The target is the HTH LytTR-type domain-containing protein from Paenibacillus.

Target sequence: MQLSVTRDVEGKSGFCSVSIDDIVFIEFDRILNRLYVHTIDNIYYTMGTLKYFVEGLNGCGYDFRLVDRNNAVHLLKIKRLDQKHKIAYFEEEISKKSKRCTIAYRNFDEVVTILEKLNQPVVIA

Starting nanobody, numbered sequentially along the chain: QVQLVESGGGLVQAGGSLRLSCAASGFDFDERSIAWYRQAPGKEREWVAAISYDGGYTKYADSVKGRFTISRDNAKNTVYLQMNSLKPEDTAVYYCYVDLPPDYWGQGTQVTVSA

Predicted starting complex, target first:
């Protein structure tokens, strides 16, 4: 499955496609009213609400979840959880350049439980 | 700790100019959009301008288009608001804002435009 997105905030670069399997999380920028579509190495842009995209993607058989007011995570892409700061990472070994997705403190334990039910191997640190 | 510290406000005559600064610390500034808001006495806080994380996209409220310019210097962790052709209606406390989550606001800087 593919999602139609742009490579810049204003869409001047034109539409391109990103594989949903490459998406690690979706972030809403409330200031600019834009959705940021994050892959491991890139960021792409679209418009809409996180709820709409989560429902639409999950209606296609994916597992996306709203984890705070600005973030929806692709559950099966999580590789590491920072328990102290409540951050999801999408690589087991992280660096300064690694993508990070914040999780609201009240939602963190639920995310851990869901990942266990999905049998997703996750480093919890 | 997240901090946003505005400066550069003051008293200016109508038609004049001011440049506001917002110094940021305690978060990854070059990964976040920043906005300016203002609040006049007895009114709700209103959005003025916004700038994307890399400075490549800017937005303005209709009331300030063509007069105000938002910019950023990511090496200095600072956002600017250049305000030209100021009017008495621009009199307000000006705030910078980031949405991490949670929301963070600066303390504000007063701008007063005399007739």
């Amino acid at each position: 499955m593919q999602l139609s997105v742009t490579r810049d905030v204003e869409g001047k670069s034109g539409f391109c496609s990103v594989s949903i399997d490459d998406i690690v999380f979706i972030e809403f920028d409330r200031i600019l009213n834009r959705l940021y579509v994050h892959t491991i190495d890139n960021i792409y842009y679209t418009m809409g609400t996180l709820k709409y995209f989560v429902e639409g993607l999950n209606g296609c058989g994916y597992d996306f979840r709203l984890v705070d007011r600005n973030n929806a995570v692709h559950l099966l892409k999580i590789k590491r959880l920072d328990q102290k700061h409540k951050i999801a990472y999408f690589e087991e070994e992280i660096s300064k350049k690694s993508k990070r997705c914040t999780i609201a403190y009240r939602n963190f334990d639920e995310v851990v439980t869901i990942l266990e039910k999905l049998n997703q191997p996750v480093v919890i640190a | 700790q997240v901090q946003l510290v505005e400066s550069g406000g003051g008293l200016v005559q109508a038609g004049g100019s001011l440049r506001l600064s917002c110094a940021a610390s305690g978060f990854d500034f070059d990964e976040r959009s920043i906005a300016w808001y203002r609040q006049a006495p007895g009114k709700e806080r209103e959005w003025v301008a916004a700038i994307s994380y890399d400075g490549g996209y800017t937005k303005y409220a209709d009331s300030v288009k063509g007069r105000f310019t938002i910019s950023r210097d990511n090496a200095k962790n600072t956002v600017y608001l250049q305000m030209n052709s100021l009017k008495p209606e621009d009199t307000a406390v000006y705030y910078c804002y980031v949405d991490l989550p949670p929301d963070y606001w600066g303390q504000g800087t007063q701008v007063t435009v005399s007739a």

Every structure and binding outcome here is a computational prediction, and none has been measured.

With D99W in place, the first candidate is predicted to bind less well than the starting nanobody. D99, in the binder's CDR3, forms salt bridges with target R30 and R69 and a hydrogen bond to target N70. Tryptophan keeps a hydrogen bond to N70 and lies against R30, but it cannot pair with the arginines' charge. Binder S33, A35 and P101 also lose some packing, so the bulky ring probably disturbs the surrounding fit. D99 stays.

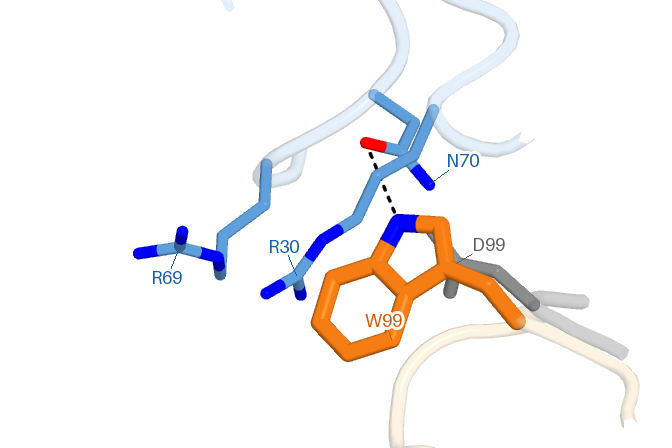
D99W with target R30, R69 and N70, showing the old side chain in gray, the new one in orange and target residues in blue. Dashes in these pictures mark polar contacts in a single prediction; the discussion ignores those that don't recur across predictions.

The binder is next altered by P102E, and its predicted grip tightens. This CDR3 position only grazes target R69, as proline or as glutamate. The visible change is next door, where binder P101 trades its packing against R69 and N70 for a backbone hydrogen bond to R69. Removing a proline may let the loop settle differently, and an acid may suit this basic patch, although it forms no salt bridge. The candidate becomes the working design.

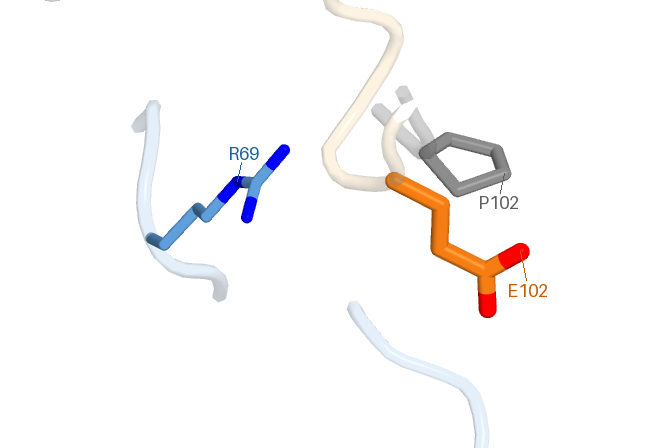
P102E beside target R69.

For E102D, predicted affinity is about the same. The shorter acid skims target R69 much as glutamate does, which suggests that the exact reach of this side chain matters little. The working design keeps E102.

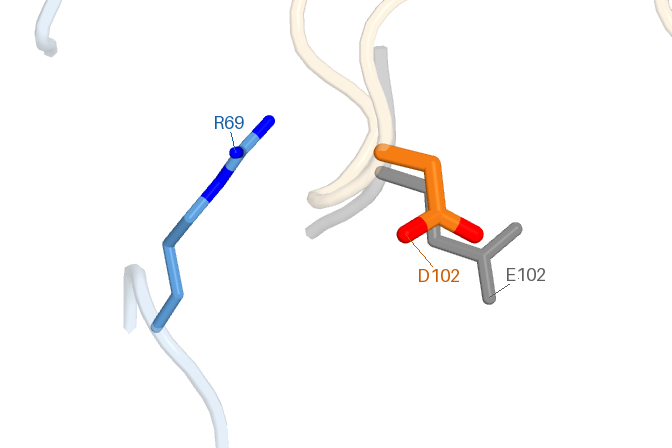
E102D beside target R69.

With D99E, the binder is expected to bind less well. Glutamate retains the salt bridges to target R30 and R69 and the hydrogen bond to N70, and adds packing against R69, so the contacts do not explain the loss. One possibility is that the extra methylene makes the same interactions harder to achieve without strain. Aspartate is retained.

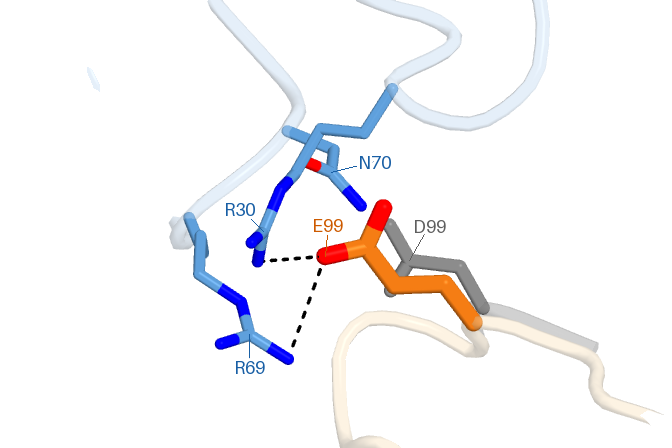
D99E with target R30, R69 and N70.

Substituting Y97R loosens the modelled grip considerably. Y97, at the base of CDR3, rests against target I31. Arginine still reaches I31 but brings a positive charge close to target R30. Meanwhile, binder D99 gains contacts with I31 and the R30 backbone and loses its salt bridge to R69. Repulsion and a disturbed charge network probably both contribute, and Y97 stays.

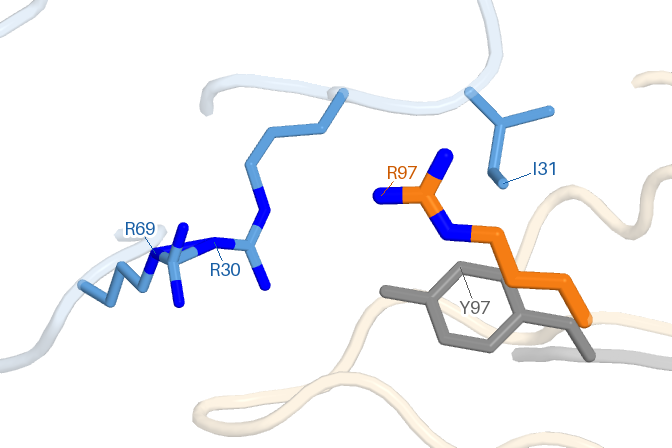
Y97R with target R30, I31 and R69.

K59L leaves predicted affinity essentially unchanged. Binder K59, in CDR2, makes only glancing contact with target I31 and L32, and leucine merely brushes L32. A hydrophobic side chain might seem a good match for those residues, but it appears too peripheral to pack usefully. The working design keeps lysine.

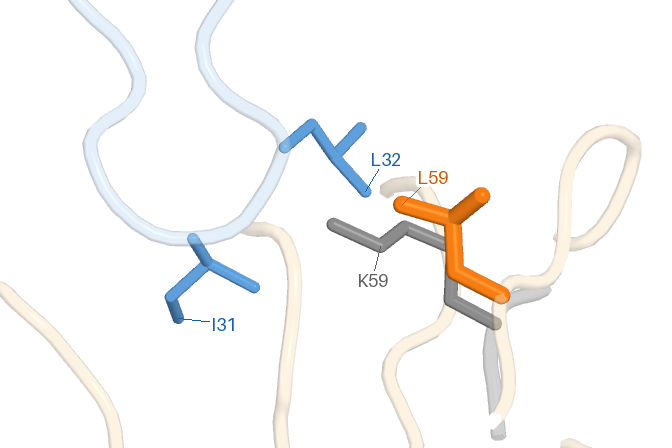
K59L with target I31 and L32.

The candidate carrying A35I is predicted to bind far worse. A35, in the binder's CDR1, sits against target I31, and with isoleucine there the complex has no reliable pose from which to read new contacts. The likely explanation is that alanine leaves room for I31, whereas a larger, branched side chain competes for that space. Alanine is kept.

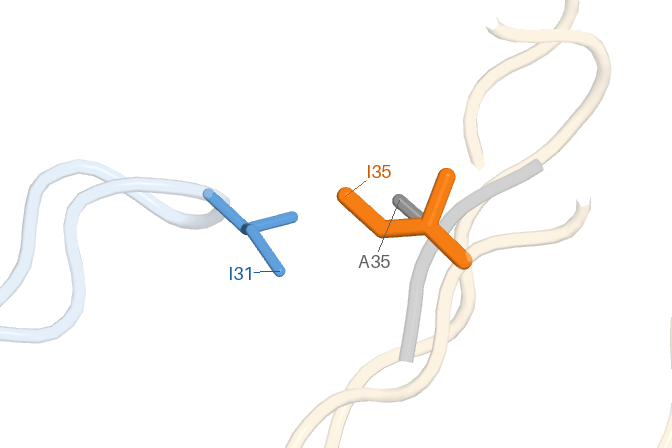
A35I with target I31.

When the binder is altered by D99M, its computed grip weakens sharply. Methionine lies against target R30, R69 and N70, but makes neither aspartate's salt bridges nor its hydrogen bond. Filling the space is evidently a poor substitute for polar interactions among these side chains. D99 remains.

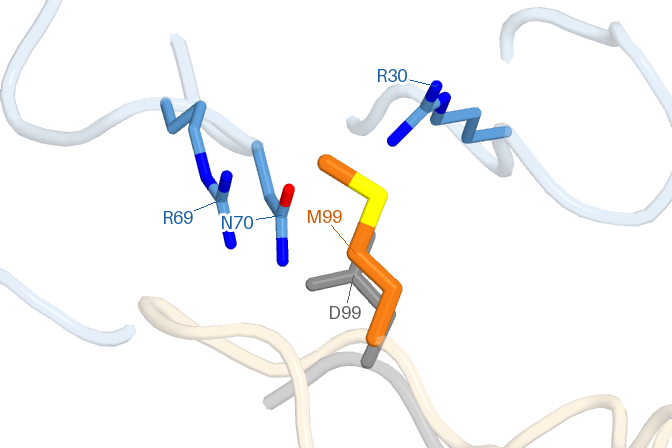
D99M with target R30, R69 and N70.

With K59W, predicted affinity falls a long way. Lysine has only marginal contact with target I31 and L32, yet tryptophan in its place leaves the binder without a well-defined pose. Since leucine is tolerated, the size or rigidity of the indole is a more likely cause than the loss of charge. K59 stays.

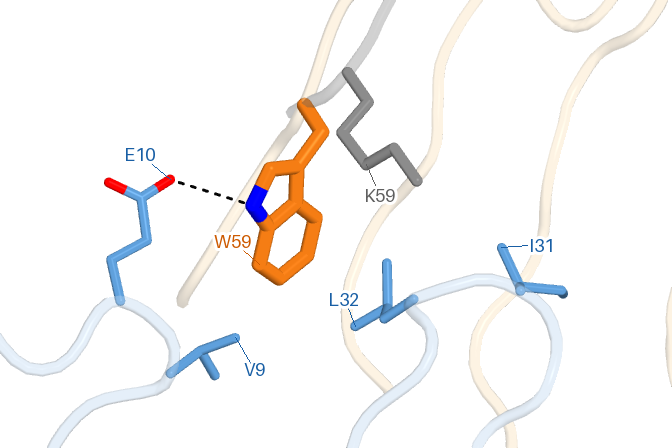
K59W with target V9, E10, I31 and L32.

Given I34F, the binder is expected to bind much less well. This CDR1 residue hardly meets target I31 before or after the substitution. However, binder D99 picks up contacts with I31 and the R30 backbone and comes close to the like-charged target D29. Position 34 typically points into the nanobody core, so the larger ring may act indirectly by displacing the binding loops. The working design retains I34.

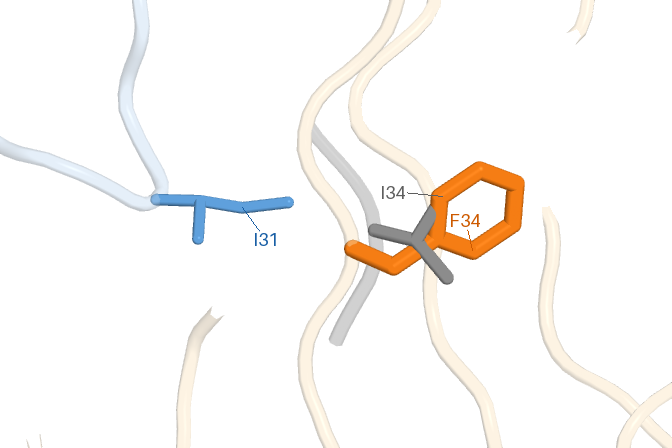
I34F beside target I31.

The substitution Y53R strengthens the predicted grip. In CDR2, the original tyrosine hydrogen-bonds to target Y45. Arginine instead forms a salt bridge with E27 and packs against Y36, both on the target's strands. Its long side chain, tipped with a positive charge, seems well suited to an acid with an aromatic ring nearby. This candidate, which also carries E102, becomes the working design.

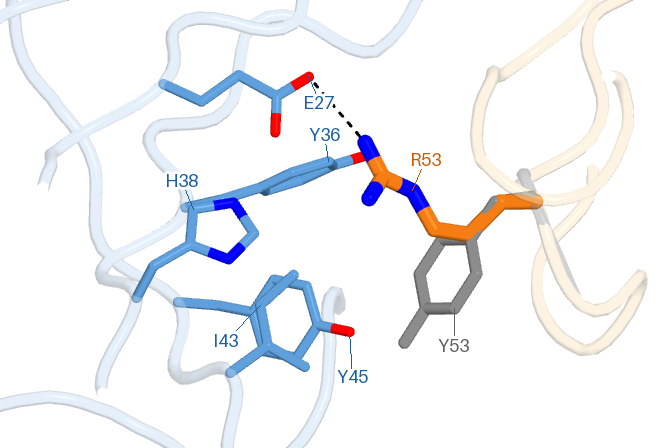
Y53R with target E27, Y36, H38, I43 and Y45.

For S33Q, modelled affinity is greatly reduced. In the working design, this CDR1 serine hydrogen-bonds to target D29 and Y36 while fitting against I31 and L32. With glutamine, no dependable pose emerges. Glutamine can form hydrogen bonds too, but it is probably too long for a site that holds a small hydroxyl so closely. S33 is kept.

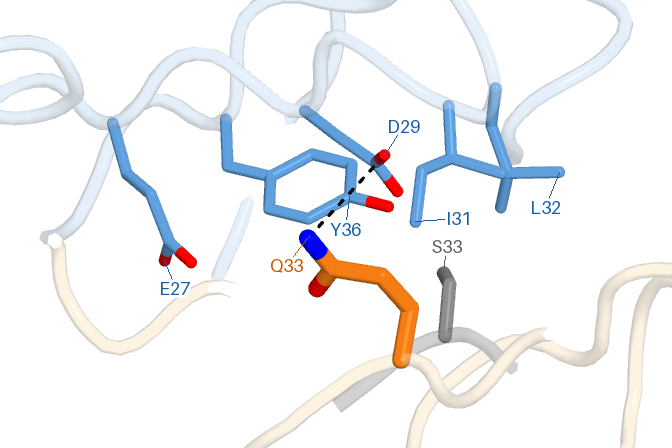
S33Q with target E27, D29, I31, L32 and Y36.

With R53N in place, the binder is predicted to bind far worse. Asparagine gives up the salt bridge to target E27 and the packing on Y36, and only skirts I43 and Y45. Binder P101 regains packing against target N70, apparently to little benefit. A short, neutral side chain seems unable to engage the strands from here, so arginine stays.

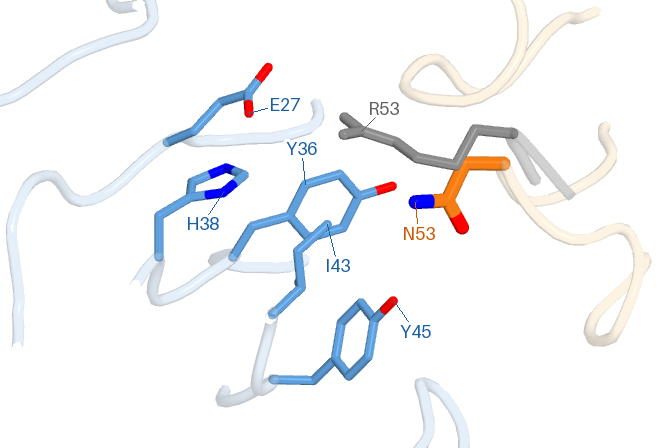
R53N with target E27, Y36, H38, I43 and Y45.

Altering the binder by Y97D greatly loosens its expected grip. Aspartate gains a salt bridge to target R30, and the backbone of binder V98 hydrogen-bonds to the same arginine, but tyrosine's packing on I31 is gone. Binder D99 also loses its packing on R30 and its salt bridge to R69, and ends up near the acidic target residues E27 and D29. Since either charge at position 97 upsets D99, the tyrosine probably helps position the loop as well as covering I31. It is retained.

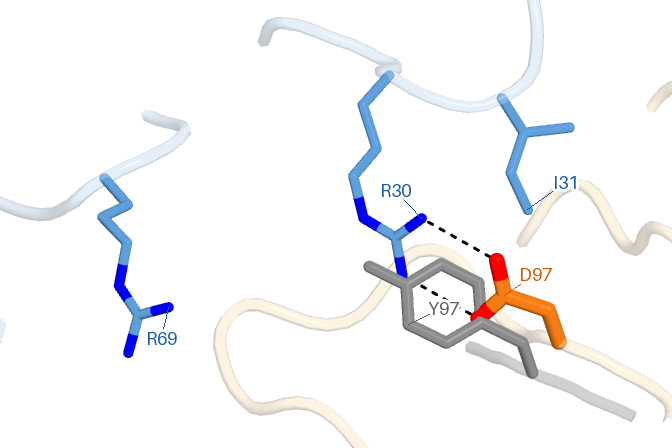
Y97D with target R30, I31 and R69.

With P101N, predicted affinity improves. At this CDR3 position, proline packs against target D68 and makes a backbone hydrogen bond to R69. Asparagine preserves those interactions and adds hydrogen bonds to the N70 backbone and to target T102, which proline's side chain cannot offer. These plausibly outweigh the accompanying losses: binder R53 no longer pairs with target E27, and D99 no longer packs on R30. The candidate becomes the working design.

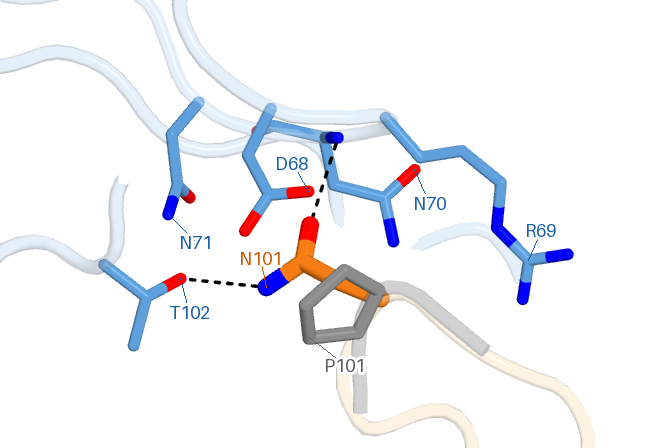
P101N with target D68, R69, N70, N71 and T102.

The binder bearing A35F is expected to bind much more weakly. Replacing the methyl group that meets target I31 with a phenyl ring leaves the complex without a trustworthy pose. Isoleucine has the same effect, which supports the inference that there is little spare room here even for a hydrophobic side chain. A35 stays.

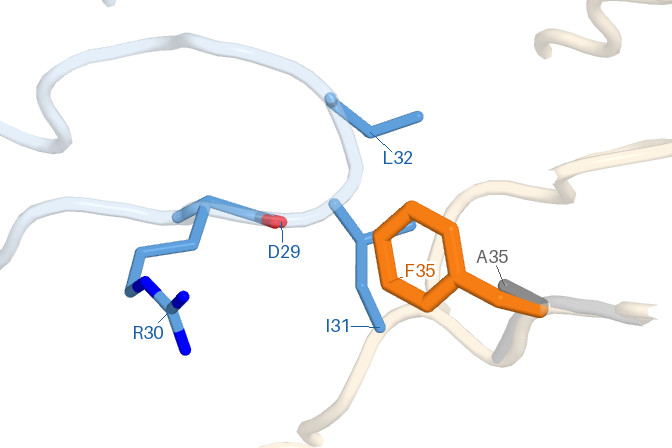
A35F laid onto the earlier design's pose, with target D29, R30, I31 and L32.

Introducing D99L loosens the predicted grip markedly. Leucine packs against target R30 and N70 but loses the salt bridges to R30 and R69 and the hydrogen bond to N70. Binder N101 also loses its packing on target D68 and its hydrogen bonds to the N70 backbone and T102, suggesting that D99 helps hold this stretch of CDR3 in place. Leucine and methionine, which lack the N70 hydrogen bond, cost more than tryptophan and glutamate, which keep it. Aspartate stays.

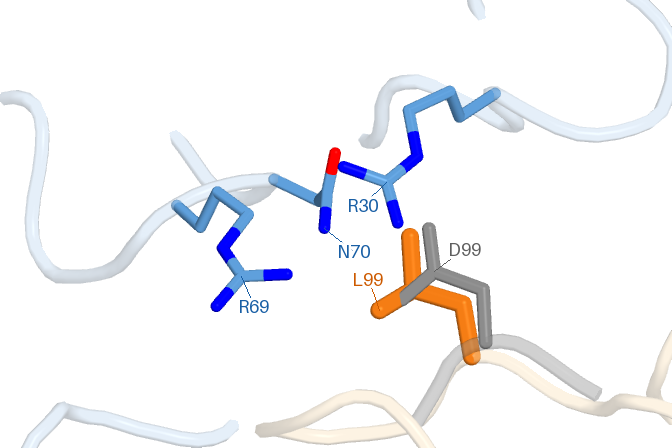
D99L with target R30, R69 and N70.

The best design overall carries Y53R, P101N and P102E. It has a confidently modelled interface and is predicted to bind far better than the starting nanobody.

Final sequence: QVQLVESGGGLVQAGGSLRLSCAASGFDFDERSIAWYRQAPGKEREWVAAISRDGGYTKYADSVKGRFTISRDNAKNTVYLQMNSLKPEDTAVYYCYVDLNEDYWGQGTQVTVSA

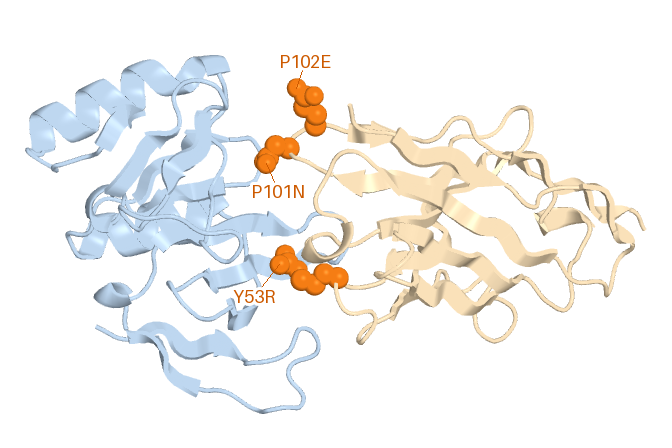
The whole final complex, with the target in pale blue, the binder in pale orange and the side chains that differ from the start as orange spheres.

The predictions favor a binder that meets the target's R30 and R69 with acidic side chains. Binder D99 and D103 form salt bridges with these arginines, and D99, which also hydrogen-bonds to N70, is preferred to every replacement tried, even glutamate. Nearby, asparagine at binder position 101 supplies hydrogen bonds to the target's N70 backbone and T102, while glutamate and aspartate serve about equally at 102.

Around target I31 and L32, the predictions favor a close fit: small residues at binder S33 and A35, isoleucine at 34, and tyrosine at 97, which covers I31 and hydrogen-bonds to R30 in the final model. On the strands, arginine is the preferred residue at binder position 53, where it packs on target Y36, although its salt bridge to E27 does not persist. Binder R32 pairs with E27 and Y57 packs against target V9, E10 and L32, but like D103 these positions are untested. The changes to avoid are added bulk at binder positions 33 to 35, tryptophan at 59, a short neutral residue such as asparagine at 53, either charge at 97, and hydrophobic replacements for D99.